The target is a bacterial PilT-like protein.

Target sequence: MKNKAYDLSSYSFSSDEQVLVDTNVWLYLFPAPGNPPHNFAQQYSTAFANLVSAQARPVLDPMVLSEYLNRYIRIEWEGHYRSHYPKFKDFRNSADFSTVASSAETFAKRILSFCQIHSIPANELDLNQALSDFSTGGVDFNDALLVDICKKRNIKLMTNDGDFQDGGIEVLTTNPRLLRACP

Starting minibinder: MDEKRREYKLNTARWQIKFMKARRKLDPSEESYNEDRQFLIEYIKWAGLDEDDAEELMEEFEE

The predicted pose of the binder on its target:
Amino acid sequence: MKNKAYDLSSYSFSSDEQVLVDTNVWLYLFPAPGNPPHNFAQQYSTAFANLVSAQARPVLDPMVLSEYLNRYIRIEWEGHYRSHYPKFKDFRNSADFSTVASSAETFAKRILSFCQIHSIPANELDLNQALSDFSTGGVDFNDALLVDICKKRNIKLMTNDGDFQDGGIEVLTTNPRLLRACP
Amino acid sequence: MDEKRREYKLNTARWQIKFMKARRKLDPSEESYNEDRQFLIEYIKWAGLDEDDAEELMEEFEE
């Protein structure tokens, strides 16, 4: 079942509307300092300011927070530490890691301050369907879980990832490919 | 730090200020203000922005 995509550039948030924000969008909004500039950051930053102003509810699942932290650390390693630690594992085990982890914690706490924390018990997730979706190669496993969460909680997903075409959910995006595929 | 990277970090900080101001209209508490201010100070430090940039951002935050 196809998703329904809404053009985020003209989307009007309602008060108390719940929106699950995926990891890539959080990284646009709360980027690691070592992150290279992204063309999409402006569009999603504008949307997030509108979301906050309208008193909509950004939702954070712990899986998304875990991905955010892991990717934050890798971005900082790539941007600032790879010349000293050519292997990521060596950086991860170094004294420099604690400094980067502290900055990631600061930014993650900021995200938490905006969000309603969401968790769905594992026995309510359709893990077999998520595995099947993953094995067909259309989406990553974590993406399949996000679709199931959004479906079961009737929450819209904010994403720039064109892979979110199927699942019978609503997506908020500026990705033209996704908008065309999910009218 | 090169100018493109500096501009990116400044723009990121300015968006954070916009998010703070959007929420402050709805929650004007001193606690929320102090948390916002502390975050901005830590971001500036982490980003490695100089004193002139820091002063400009703090002025924008205070407006």

Every structure and outcome here reflects a computed view of the interface rather than a laboratory measurement.

Q: How would you describe the impact of the binder edits R5->A + Y8->H + K9->R + A22->G on binding?

A: Strongly negative, most likely, and no reliable pose emerges. In the parent sequence, the best design so far, these first-helix positions touch target V52 and the proline-rich P31–P37 loop. Glycine may also loosen the helix.

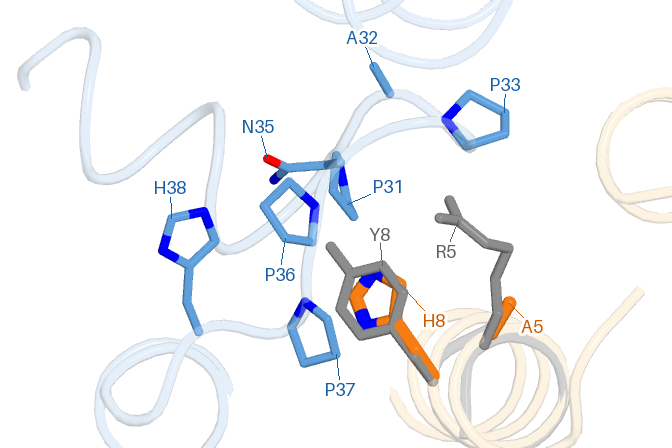
R5->A and Y8->H are overlaid on the parent's pose near target P31, P33 and P37, with old side chains gray, new ones orange and target residues blue. In every panel, a dashed line is a polar contact in that particular model; only those that persist from model to model count as bonds in the text.

Q: Predict the direction in which W15->Y + L26->D shifts affinity.

A: Sharply downward, the model suggests, leaving placement uncertain. First-helix W15 rests against target Q42, S45 and T46, and loop residue L26 against target Q55. Shrinking the ring or charging the loop could be responsible.

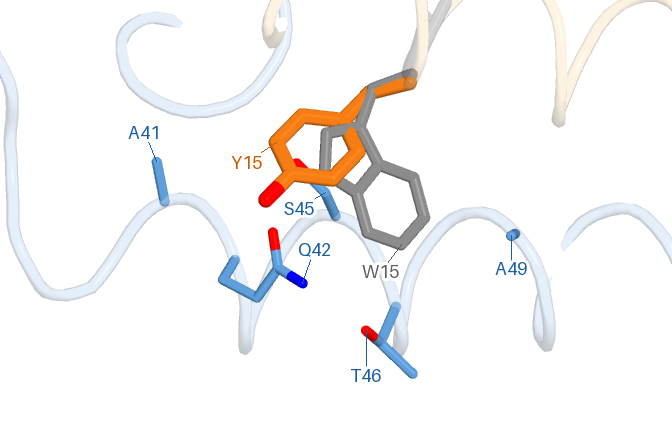
W15->Y is overlaid on the parent's pose beside target Q42, S45 and T46.

Q: Does R5->E + K9->R + W15->N + R23->L do anything to binding?

A: Yes, it is predicted to weaken it greatly, with no dependable pose. In the parent, first-helix R23 hydrogen-bonds to the side chain and backbone of target S113. Leucine cannot do that, though the other edits may matter too.

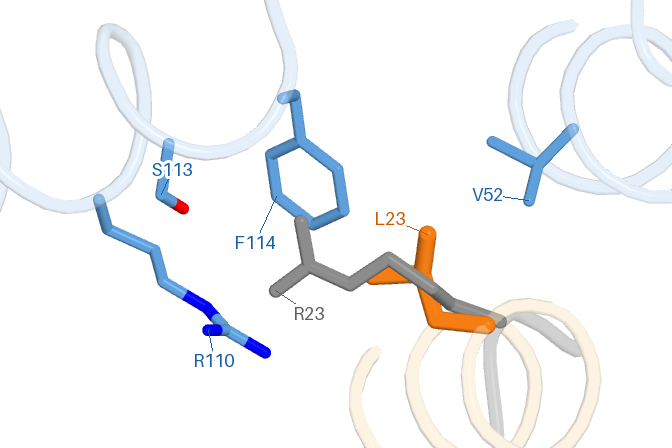
R23->L is shown with target R110, S113 and F114.

Q: Imagine a mutant carrying K9->F + W15->S + Q16->I + F39->D. How would its affinity compare?

A: Predicted affinity is far lower, and the pose is unresolved. Isoleucine cannot reproduce the hydrogen bond from first-helix Q16 to the backbone of target L29. Aspartate removes the second-helix ring lying against target T106, F107 and R110.

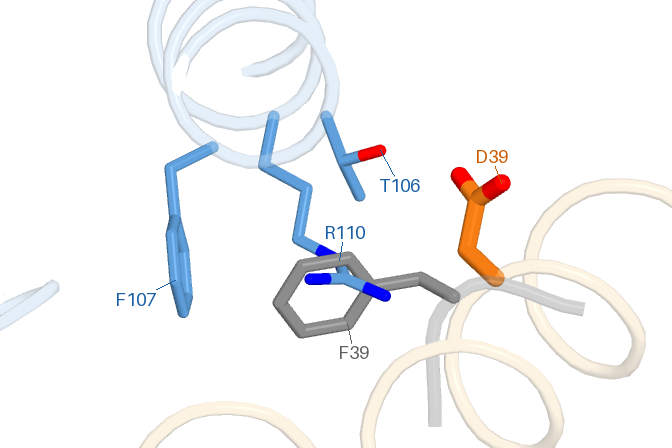
F39->D is shown with target T106, F107 and R110.

Q: In which direction does F19->Q + F39->Y push binding?

A: Steeply downward in the prediction, without a trustworthy pose. First-helix F19 nestles among target L29, S45, F48, A49 and F114, a largely nonpolar pocket that probably suits glutamine poorly. The new hydroxyl at binder position 39 may contribute.

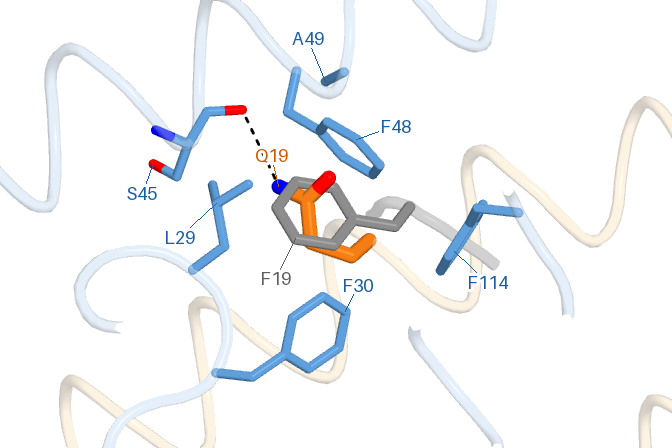
F19->Q is shown with target L29, F48 and F114.

Q: Sort Y8->F + L26->P into a bin: stronger binder, weaker binder, or no change.

A: Stronger, as modelled, so this becomes the parent sequence. F8 keeps tyrosine's contacts with target P31, N35 and P37, suggesting the ring suffices there. P26 lets go of target Q55 but may stiffen the binder's loop. Meanwhile, binder R23 reaches target V52, and the backbone of binder E35 hydrogen-bonds to target R110.

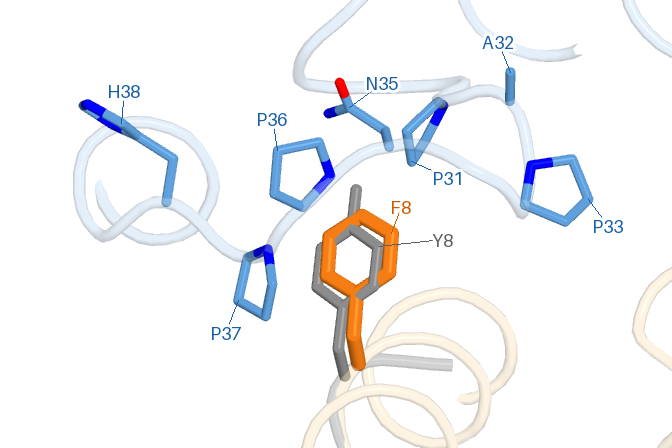
Y8->F is shown with target P31, N35 and P37.

Q: How would you describe the impact of F19->Y + W46->H?

A: Negligible, most likely, so the parent stays. Y19 adds a hydrogen bond to target S45 but leaves target L29. Second-helix H46 adds one to target T106. Lost bonds from binder R5 to target G34 and binder W15 to target Q42 may offset these gains.

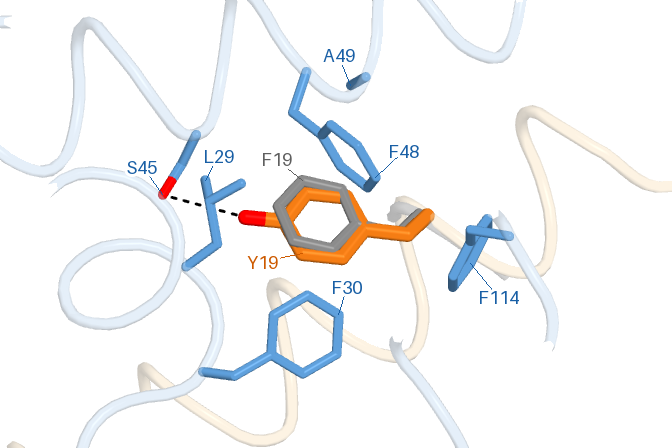
F19->Y is shown with target L29, S45 and F48.

Q: Predict how F19->Y + E35->L shifts affinity.

A: Affinity likely drops a long way. The binder adopts a different pose, with neither position holding the target. Since Y19 fit in the previous mutant, suspicion falls on second-helix L35. However, E35 bonded through its backbone, so that contact does not explain the shift.

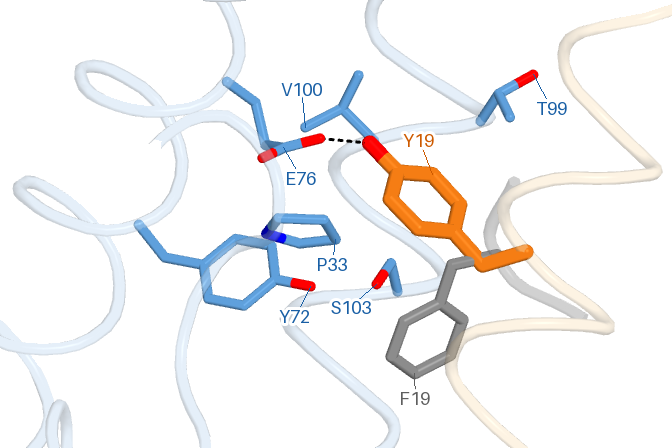
F19->Y is shown with the old binder overlaid on the new pose, near target Y72, E76 and S103.

Q: Does K9->L + T12->F + Q16->Y + F39->H affect binding at all?

A: Yes, predicted binding weakens severely, and no convincing pose forms. First-helix T12 and Q16 sit against target L29–P31, where larger rings may not fit. Binder position 39 also becomes more polar.

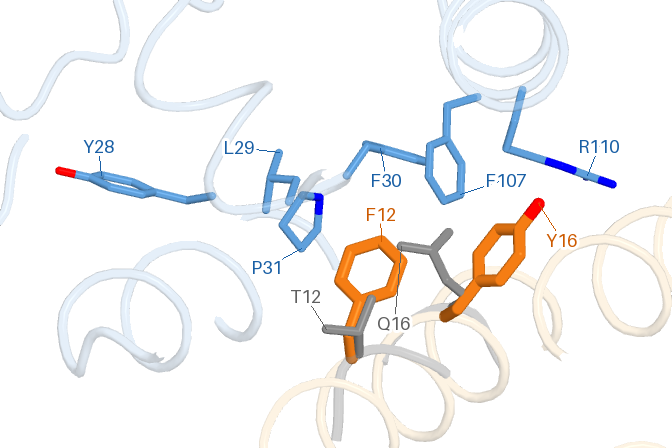
T12->F and Q16->Y are overlaid on the parent's pose near target L29, F30 and P31.

Q: Imagine the parent with K9->F + W15->K + K25->E + D36->E. How would its affinity compare?

A: Lower, by prediction. F9 still touches target P33, but K15 trades tryptophan's contacts for a hydrogen bond to the backbone of target Y28. Second-helix E36 loses aspartate's salt bridge to target R110, and binder F8 slips off target N35 and P37.

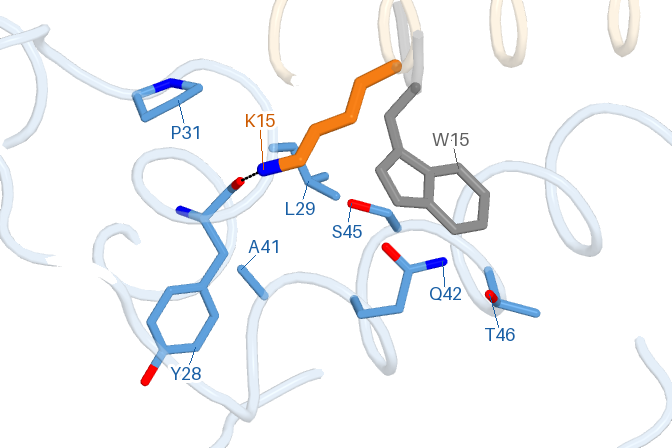
W15->K is shown with target Y28, Q42 and S45.

Q: Which way does R5->E + W15->R + M20->A + W46->N push binding?

A: Predicted binding stays put, as does the parent. R15 hydrogen-bonds to target S45, so tryptophan seems replaceable. E5 loses the bond to target G34 and N46 only grazes target T106, but binder Q16 gains bonds to target R110, perhaps using room left by A20.

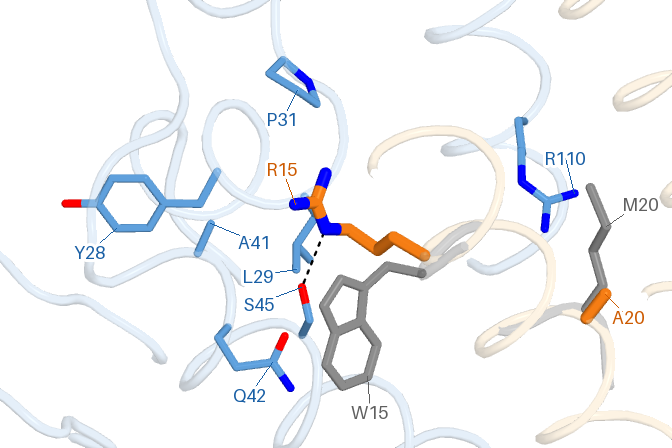
W15->R and M20->A are shown with target L29, S45 and R110.

Q: Is W15->N + F19->Y + P28->D + I41->L a stronger binder, a weaker one, or unchanged?

A: A stronger one, as computed, and all these edits are carried forward. N15 hydrogen-bonds to target Q42 and S45, matching that polar surface. Y19 keeps phenylalanine's pocket contacts while reaching target F30 and bonding to S45. Binder D28 and L41 lie off the interface. Both N15 and Y19 appeared in poorer mutants, so context evidently matters.

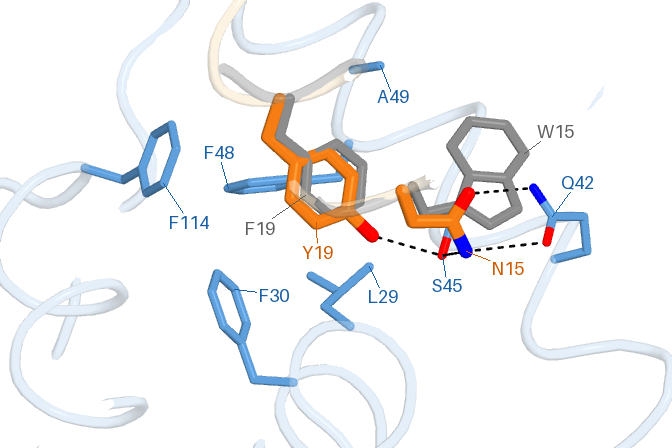
W15->N and F19->Y are shown with target Q42, S45 and F48.

Q: What is the impact of K25->E + D36->V?

A: Very negative, most likely. Valine cannot form D36's salt bridge to target R110, and loop residue E25 gives up lysine's light touch on target Q55. Binder N11 and N15 also lose their bonds to target Q42. The missing charge pair is a plausible cause, though it is not isolated.

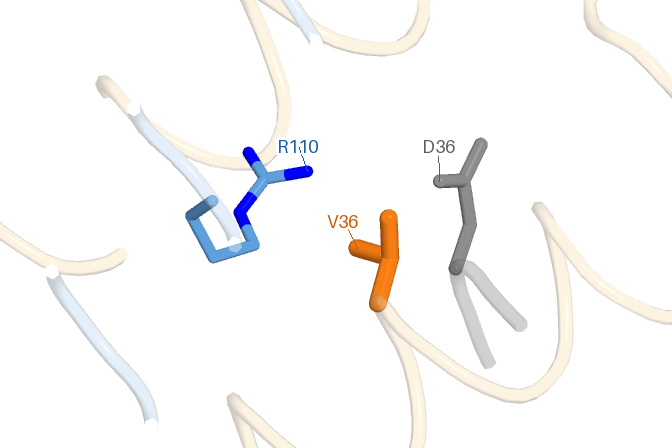
D36->V is shown with target R110.

Q: Predict the direction in which N11->Q + K18->M + W46->H + F61->L shifts affinity.

A: Upward; affinity likely rises, giving a new parent sequence. First-helix M18 lays an uncharged chain across target S45 as well as A49. H46 extends from target S103 to S102 and T106, hydrogen-bonding to the latter. Q11 loses asparagine's bond to target Q42, and third-helix L61 makes no contact. H46 was in a neutral mutant earlier, so it cannot claim the gain alone.

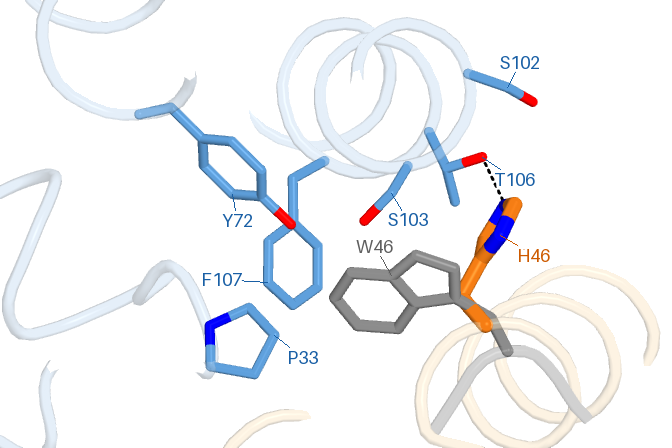
W46->H is shown with target S102, S103 and T106.

Q: Does T12->V + E51->D do anything to binding?

A: Not really; it is predicted to be neutral and is not kept. Valine, shaped like threonine, retains target P31 but loses F107, suggesting the hydroxyl is dispensable. Third-helix position 51 stays clear of the target.

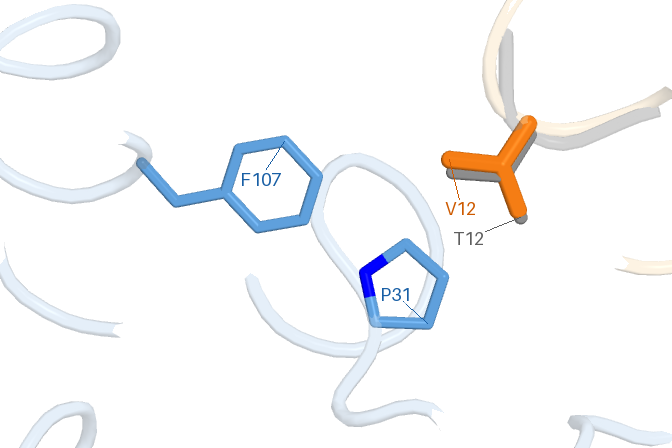
T12->V is shown with target P31 and F107.

Q: Imagine a version differing only by S32->A + N34->Q. How would its affinity compare?

A: Expected affinity is roughly unchanged, so the parent stands. Neither second-helix position engages the target before or after.

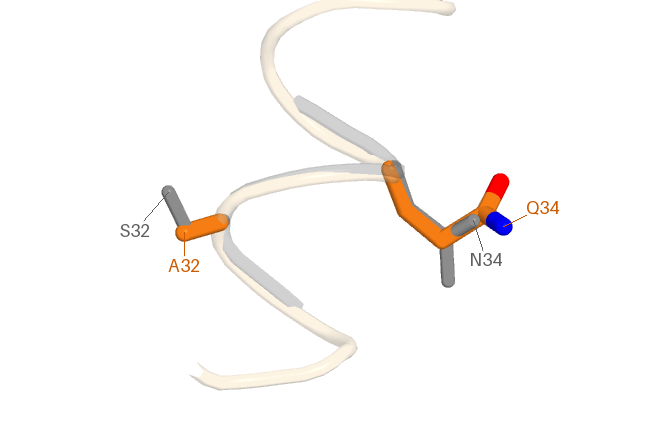
S32->A and N34->Q are shown with no target residue close enough to draw.

Q: In which direction does R5->K + K25->M + F39->N + E42->D push binding?

A: Far downward in the model, with no settled pose. Binder R5 touches target H80 in the parent, while K25 and E42 only brush the target. The likeliest loss is F39's ring against target T106, F107 and R110, which small, polar asparagine could hardly replace.

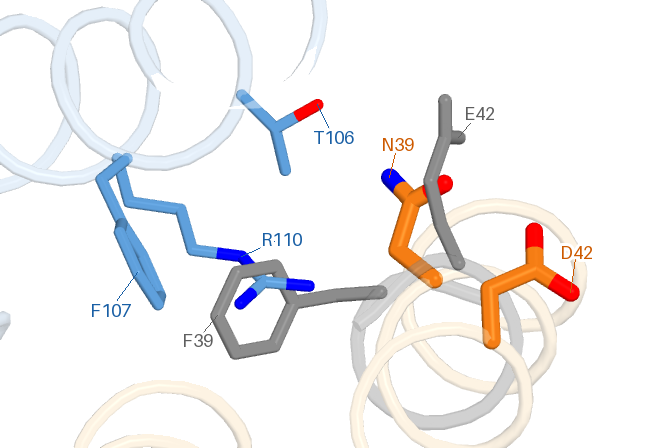
F39->N and E42->D are shown with target T106, F107 and R110.

Q: Sort Y19->H + R23->K + K25->R + D36->E: stronger, weaker, or no change?

A: Much weaker, by prediction. H19 still bonds to target S45 but loses target L29 and F30, and K23 loses the bond to target S113's side chain. E36 keeps the salt bridge this time, and R25 gains bonds to the backbone of target V52 and S53. These apparently cannot make up for a less well filled pocket.

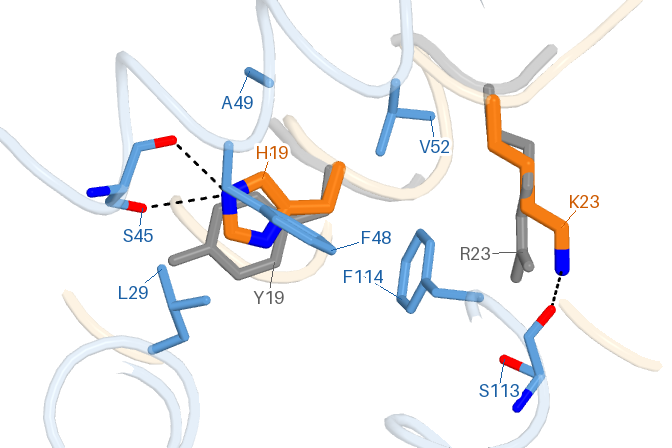
Y19->H and R23->K are shown with target L29, S45, S113 and F114.

The best design is the parent sequence established by N11->Q + K18->M + W46->H + F61->L. It is predicted to bind far better than the start, with a confidently modelled interface.

Final sequence: MDEKRREFKLQTARNQIMYMKARRKPDDSEESYNEDRQFLLEYIKHAGLDEDDAEELMEELEE

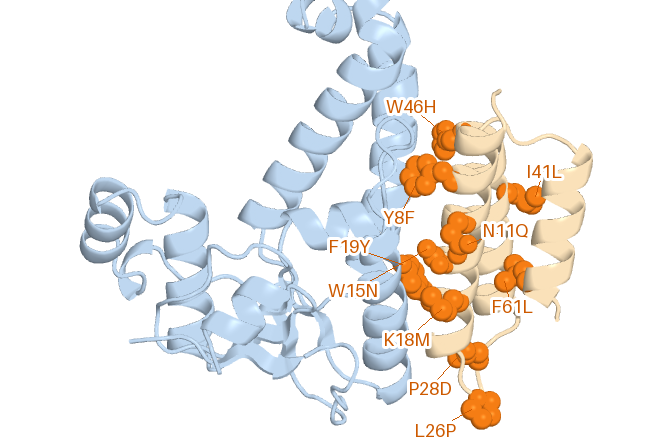
The final complex shows the target in pale blue, the binder in pale orange and side chains changed from the start as orange spheres.

For this target, the predictions favor aromatic anchors bordered by polar contacts. The binder's first helix wants phenylalanine at 8 against the target's prolines, and tyrosine or phenylalanine at 19 in the target's L29/F48/F114 pocket. Around them, the favored choices are a compact residue at 12, asparagine at 15 for target Q42 and S45, glutamine at 16 for target L29's backbone, methionine at 18, alanine at 22, and arginine at 23 for target S113.

On the second helix, they favor aspartate at 36 for target R110, phenylalanine at 39 and tyrosine at 43 against target F107, and histidine at 46 for target T106.

They disfavor replacing binder F39, putting smaller polar residues at 19, uncharging 36, and placing leucine at 35 or bulky rings at 12 and 16. All these edits came in combinations, so their individual effects remain inferences.